# Mutating a minibinder against a Luteolibacter ester cyclase

The target was an ester cyclase from Luteolibacter, possibly one domain of a larger protein. Its site included a largely hydrophobic loop and a helix near the end of the chain, and the binder was a helical miniprotein of 85 residues.

Target sequence: MSETNREKAFRWMEGIWNQRQFGVIDELFAPNGVGHHEGMETHDVESMHHFVAGILEAFPDIRVEVDHAIEEGDHVVIRWTAHGTHIGNNLGVPATEAEVSFSGMTWMTFDDNGQICEGWDSWNQGALIQQLAQAALVR

Starting binder: SEQEELLERILNVIKQIKEMSRENAEDPDAVHDLDRYMMVLEIFKDVASEEMDKKGFSEEQKEEVDKQFDEAIEFVERLKQEVLQ

Structure prediction before any mutation:
């Protein structure tokens, strides 16, 4: 039996963020797929790899739990929680060594080839950055 | 003093964020994210203001720090305009 879009979305999240199996990007992201990451956009497989690498630079130990996933038609929506230690300079914030937890949602739209053709991340960016700013300025 | 240490951390963080934003703007392989750098500076400005209040900074000192943040935000905005050209 073929893999469902929900199963692909889970494999994306688990494979990338917990297993460091970046070939999932090459397999599941459409060649001209578009990602919307809180105002930053990815427009191809290569830029998606760079986006992922940037997150891992900031949080090399990141783990992501899929809290819930809903599939409807060609769409999957995932609610997730991430944990990590902020030891890289990505996200616009100098490294703080803070342990952080933050949550968000990811919407994935799949095309007729069964690949992700467009995705949207929405996450608690303001709260995370405020948490990091407090870590940077408060000893 | 605690005030001097906090001020040093604030000024250093502003400098680091500006440098990181310039590096992002100048990297031909990077996904440009200059709006995020401006948002980060705004959030740091608010947190710094709260911490300065707790440490008893004068209004003049707080105004000077706010100016440093605003100048950094303008710096990143200029980088964004240069990238868009």
């Amino acid at each position: 039996m073929s893999e469902t879009n929900r199963e692909k979305a889970f494999r994306w999240m688990e494979g990338i963020w917990n297993q460091r199996q970046f070939g999932v990007i090459d397999e599941l992201f459409a060649p001209n797929g578009v990602g919307h990451h809180e105002g930053m956009e990815t427009h191809d497989v290569e830029s998606m790899h760079h986006f992922v690498a940037g997150i891992l630079e900031a949080f090399p130990d990141i783990r992501v739990e899929v809290d819930h996933a809903i599939e409807e038609g060609d769409h999957v929506v995932i609610r997730w929680t991430a944990h990590g230690t902020h030891i890289g300079n990505n996200l616009g914030v100098p490294a703080t060594e803070a342990e952080v937890s933050f949550s968000g949602m990811t919407w994935m739209t799949f095309d007729d080839n069964g690949q992700i053709c467009e995705g949207w991340d929405s996450w608690n960016q303001g709260a995370l950055i405020q948490q990091l700013a407090q870590a940077a300025l408060v000893r | 003093s605690e005030q001097e240490e906090l001020l040093e951390r604030i000024l250093n963080v502003i400098k680091q964020i500006k440098e990181m934003s310039r590096e992002n703007a100048e990297d031909p392989d990077a996904v440009h994210d200059l709006d995020r750098y401006m948002m980060v500076l705004e959030i740091f400005k608010d947190v710094a203001s709260e911490e300065m209040d707790k440490k008893g900074f004068s209004e003049e000192q707080k105004e000077e720090v706010d100016k440093q943040f605003d100048e950094a935000i303008e710096f990143v905005e200029r980088l964004k305009q240069e990238v868009l050209q």

The binder's first helix lay mainly against the target's N89–P94 loop, while its second ran along the target's Q125–L137 helix. All structures and effects described here were computed rather than measured by experiment. Each mutant was compared with the parent sequence, meaning the best design up to that point.

## Mutant 1

As far as predicted binding went, M20->I + Y37->N was beneficial. On the first helix, I20 kept methionine's contacts with target N89, G92 and P94 but lost V93. On the second, N37 only grazed target G92, where tyrosine had packed. These losses don't explain the gain, and neither mutation was tested alone. Both entered the parent sequence.

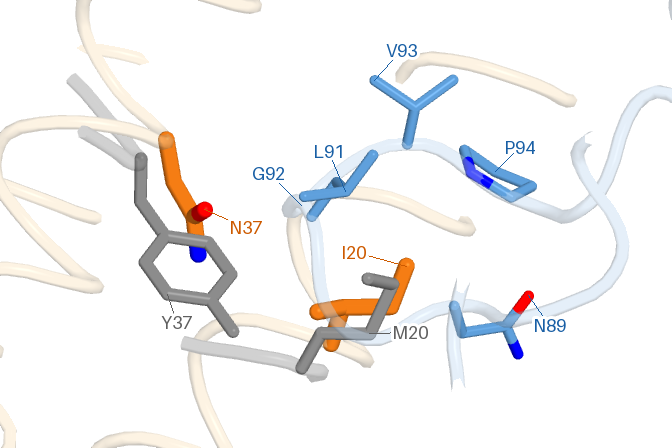
M20->I + Y37->N near target N89, G92 and P94, with old side chains in gray, new ones in orange and target residues in blue. Here and below, any dashes link polar atoms that lie close in one sampled model; a bond that most other predictions lack is treated as absent in the text.

## Mutant 2

With I43->V + V47->P, the binder's predicted affinity fell. The shorter V43 no longer reached target G126, and P47 lost target L137. Proline also lacks the backbone NH that a helix needs, so it may have strained the second helix.

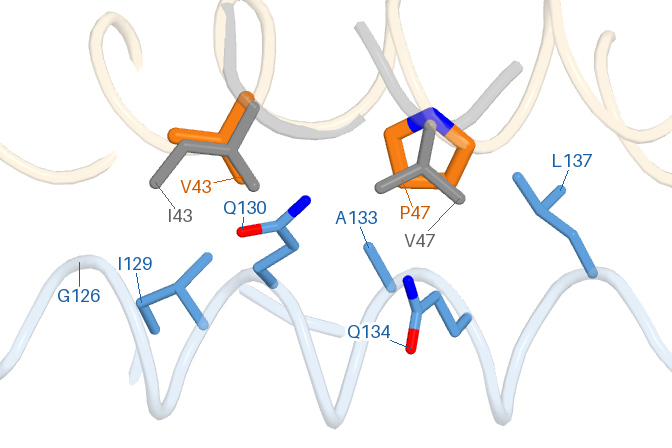
I43->V + V47->P beside target G126, I129, A133 and L137.

## Mutant 3

Carrying M39->Q + F44->G, the binder was predicted to underperform the parent sequence by a wide margin. Q39 hydrogen-bonded to target Q125, where methionine had packed. But F44 had covered target V93, A133, A136 and L137, and glycine left this hydrophobic patch nearly bare, the likelier source of the loss.

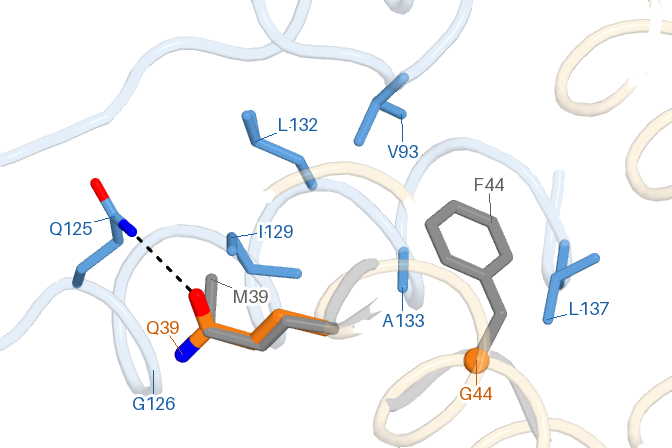
M39->Q + F44->G with target V93, Q125, A133 and L137.

## Mutant 4

With H32->F + E42->S + Q68->K, the modelled binder held the target about as firmly, so the parent sequence stayed. On the second helix, F32 added target E38 and G39 to histidine's contact with M40, without evident benefit. Binder positions 42 and 68 made no lasting contact in either form.

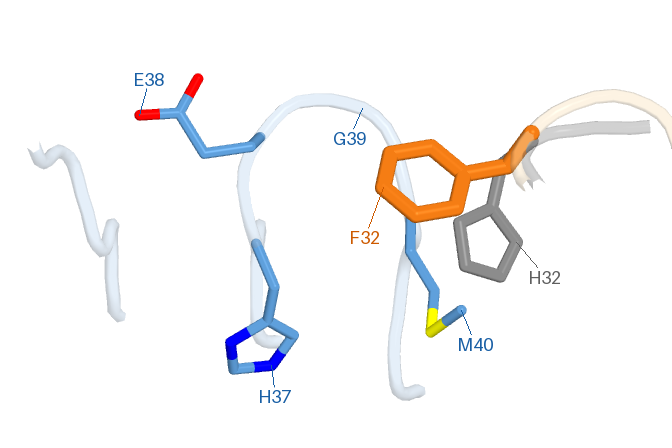
H32->F next to target E38, G39 and M40.

## Mutant 5

For predicted binding, H32->L + I43->L + F44->L was strongly detrimental. L32 hardly met target M40, L43 kept only target I129, and L44 lost target V93 and A136. Leucine was hydrophobic enough for these surfaces, so shape was probably the problem.

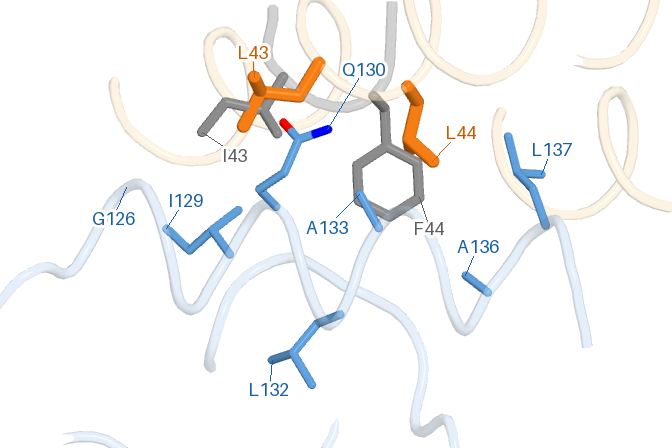
I43->L + F44->L facing target I129, Q130, A133 and L137.

## Mutant 6

With R36->Y + M39->I + E51->I, computed affinity dropped. Binder R36 had hydrogen-bonded to the backbone of target N90 and L91, and tyrosine kept only the L91 bond. I39 lost target Q125. New packing, by Y36 on target Q125 and I129 and by I51 on target L137, apparently did not compensate.

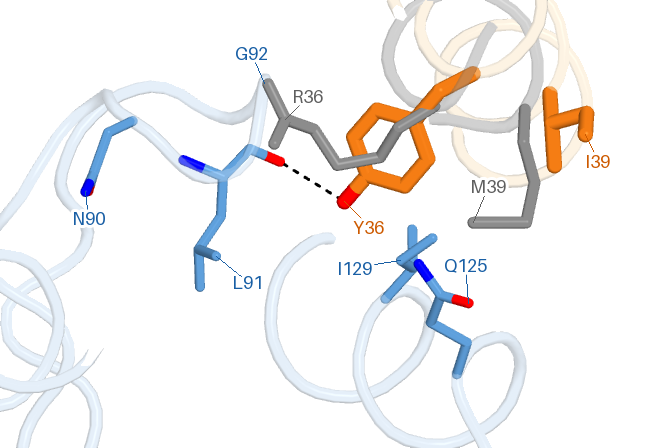
R36->Y + M39->I near target N90, L91 and Q125.

## Mutant 7

The mutant carrying I20->V + R36->Y + F44->L fell far short of the parent sequence in predicted binding. V20 lost steady contact with the target loop, Y36 again missed the bond to target N90, and L44 again gave up target V93 and A136. Each could have contributed.

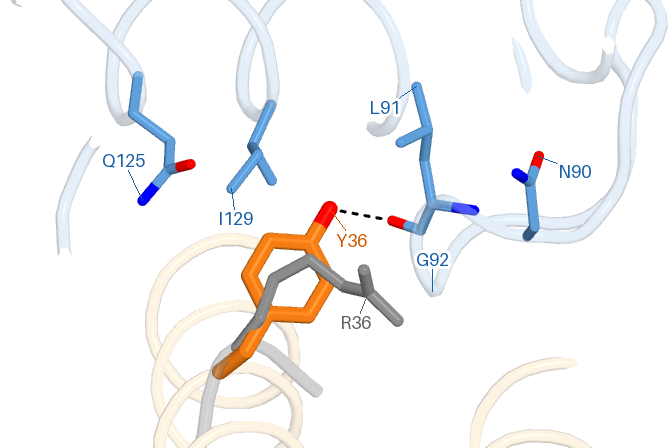
R36->Y beside target N90, L91, Q125 and I129.

## Mutant 8

With K18->M + Q81->E, the binder was expected to hold the target about as firmly. These positions, on the first and third helices, made no sustained target contact before or after. Neither mutation was kept.

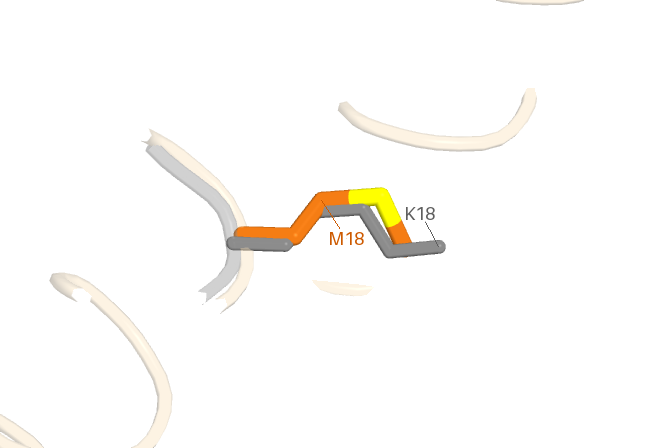
K18->M, with no target residue close enough to draw.

## Mutant 9

In terms of modelled binding, Q16->Y + H32->Y + V47->T was detrimental. Y16 gained a hydrogen bond to the backbone of target N89, but binder I17 and I20 both lost target P94, perhaps displaced by the bulky ring. Y32 reached target E38 and G39, as phenylalanine had, while T47 kept valine's contacts with a more polar side chain.

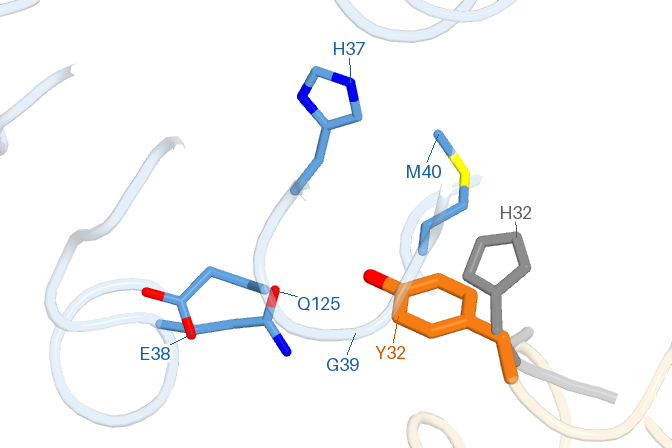
H32->Y alongside target E38, G39 and M40.

## Mutant 10

With I43->N + A48->V + E51->V, predicted affinity fell sharply. N43 lost target G126 and set a polar amide against hydrophobic I129. V48 packed more closely on target L137 than alanine had, but binder F44 lost that contact, suggesting competition for space. V51 no longer reached target V138.

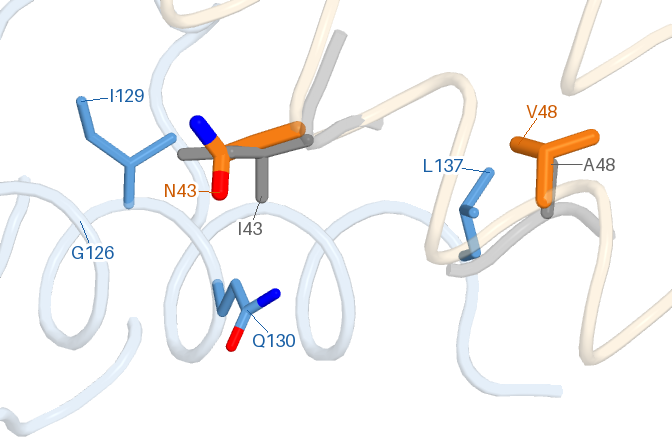
I43->N + A48->V with target G126, I129, Q130 and L137.

## Mutant 11

Carrying P28->M + M39->L + Q61->M, the binder roughly matched the parent sequence in computed binding and was not kept. L39 traded target Q125 for I129, seemingly an even exchange. Binder positions 28, in a loop, and 61, on the third helix, stayed out of steady contact.

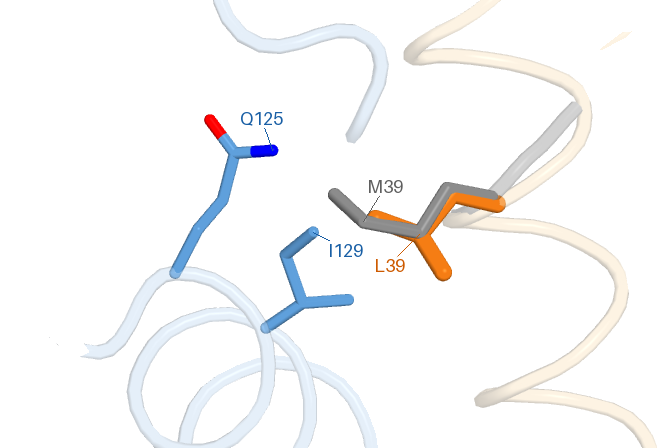
M39->L near target Q125 and I129.

## Mutant 12

With D29->F + H32->P + D33->M, the binder was predicted to hold the target more firmly. In the loop after the first helix, D29 had made no lasting contact, whereas F29 packed on target S47, H50 and F51. Binder D27 now hydrogen-bonded to H50, and binder P28 packed against it too.

P32 retained target M40 and sat near the start of the second helix, where proline is usually tolerated. M33 only brushed the target. The new aromatic packing was a plausible source of the gain, though it was not isolated. All three mutations joined the parent sequence.

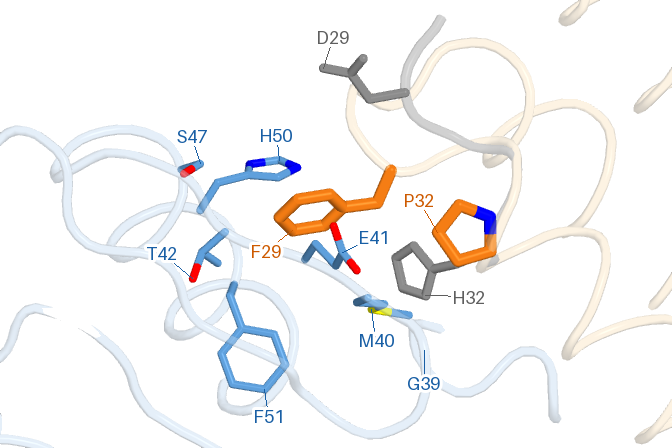
D29->F + H32->P near target M40, S47, H50 and F51, with the old binder laid onto the new pose.

## Mutant 13

As for predicted binding, I10->L + P32->N + F44->S was detrimental. Small, polar S44 all but abandoned the hydrophobic patch. L10 and binder V13 gained packing on target L137, and N32 hydrogen-bonded to the backbone of target G39, which may have softened the loss.

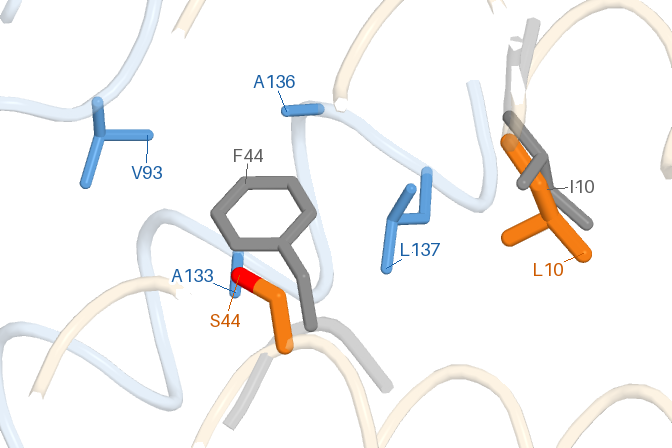
I10->L + F44->S around target V93, A133, A136 and L137.

## Mutant 14

With M39->P + V40->I + F44->V, modelled affinity dropped steeply. I40 preserved valine's contacts with target G92, V93 and I129. However, P39 lost target Q125 and probably disturbed the binder's helix, while V44 scarcely reached the patch that phenylalanine had filled.

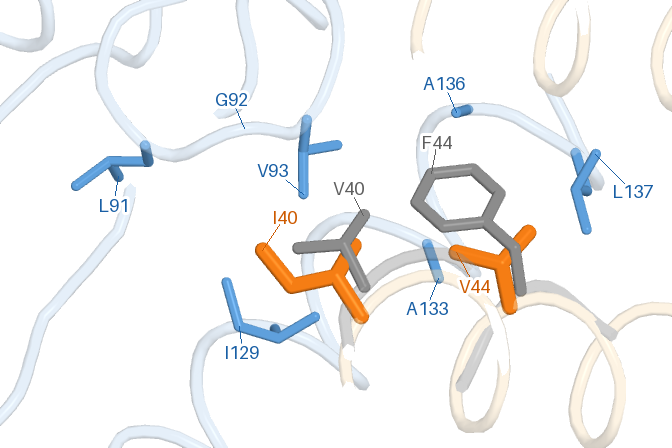
V40->I + F44->V facing target G92, V93, I129 and A133.

## Mutant 15

The binder carrying F29->P + F44->Q was predicted to underperform the parent sequence badly. P29 lost target S47, H50 and F51. Q44 hydrogen-bonded to the backbone of target A133 but gave up V93, A136 and L137, so both aromatic anchors were gone.

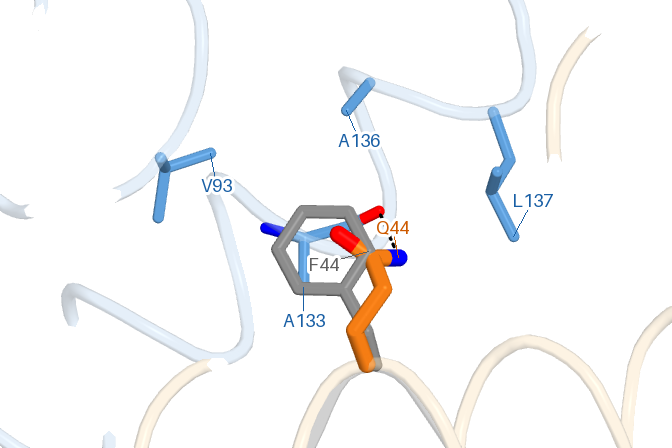
F44->Q with target V93, A133, A136 and L137.

## Mutant 16

With E5->Q + F29->R + R36->A, the modelled binder held the target far less firmly. R29 lay on target M40 instead, and the binder loop lost its hold on target H50. A36 could not replace arginine's hydrogen bonds to the target backbone. Binder position 5 remained without steady contact.

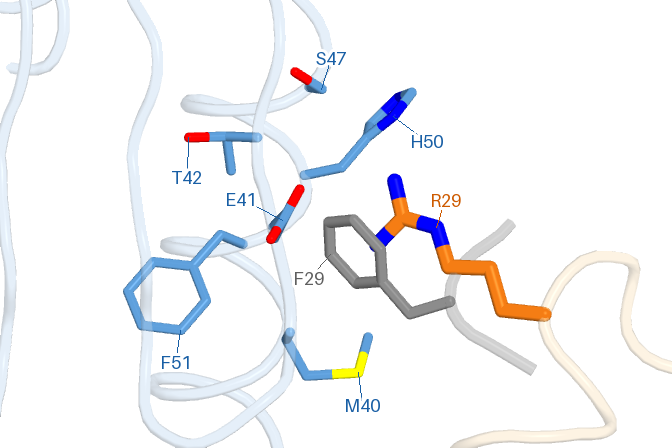
F29->R near target M40, S47, H50 and F51.

## Mutant 17

Where predicted binding was concerned, I10->T + F29->I + F44->W was strongly detrimental. T10, like isoleucine, only skimmed target L137, and I29 kept just target H50. W44 kept phenylalanine's contacts, added target P94 and L132, and hydrogen-bonded to the backbone of I129. Yet binder R9 lost its packing on target L137, and binder V40 lost G92. Crowding by tryptophan, the weakened loop anchor, or both could have been responsible.

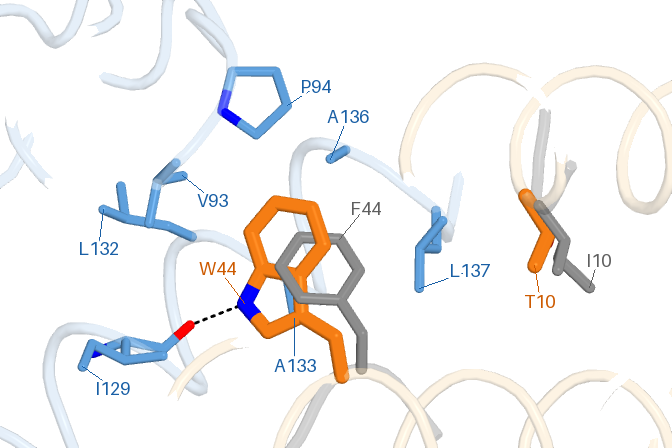
I10->T + F44->W among target V93, P94, I129 and L137.

## What the target asked of a binder

The best design was mutant 12, carrying M20->I + Y37->N + D29->F + H32->P + D33->M. It had a confidently modelled interface and was predicted to bind far better than the starting design.

Final binder: SEQEELLERILNVIKQIKEISRENAEDPFAVPMLDRNMMVLEIFKDVASEEMDKKGFSEEQKEEVDKQFDEAIEFVERLKQEVLQ

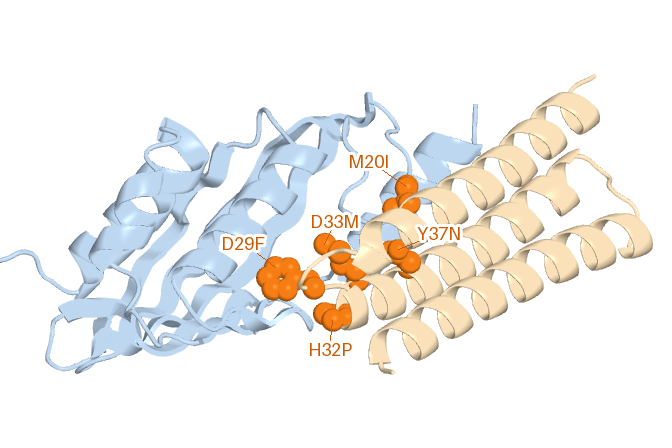
The final complex, with the target in pale blue, the binder in pale orange and side chains that differ from the start as orange spheres.

The predictions favored two phenylalanines on the binder: F44 against target V93, A133, A136 and L137, and F29 against target S47, H50 and F51. Every mutant that replaced either fared worse, although always with other mutations present.

Around them, the models favored hydrophobic side chains of matching shape: binder I20 on the target's N89–P94 loop, V40 between that loop and the target helix, and I43 and V47 along the helix. Binder R36 and R9 supplied hydrogen bonds to the target backbone, and D27 bonded to target H50. Binder position 32 was more forgiving, and leucine appeared acceptable at 39.

The predictions argued against proline in the middle of the second helix, smaller or polar residues on the hydrophobic patches, and added bulk that displaced neighbors. Extra contacts or hydrogen bonds did not rescue mutants that gave up the main packing.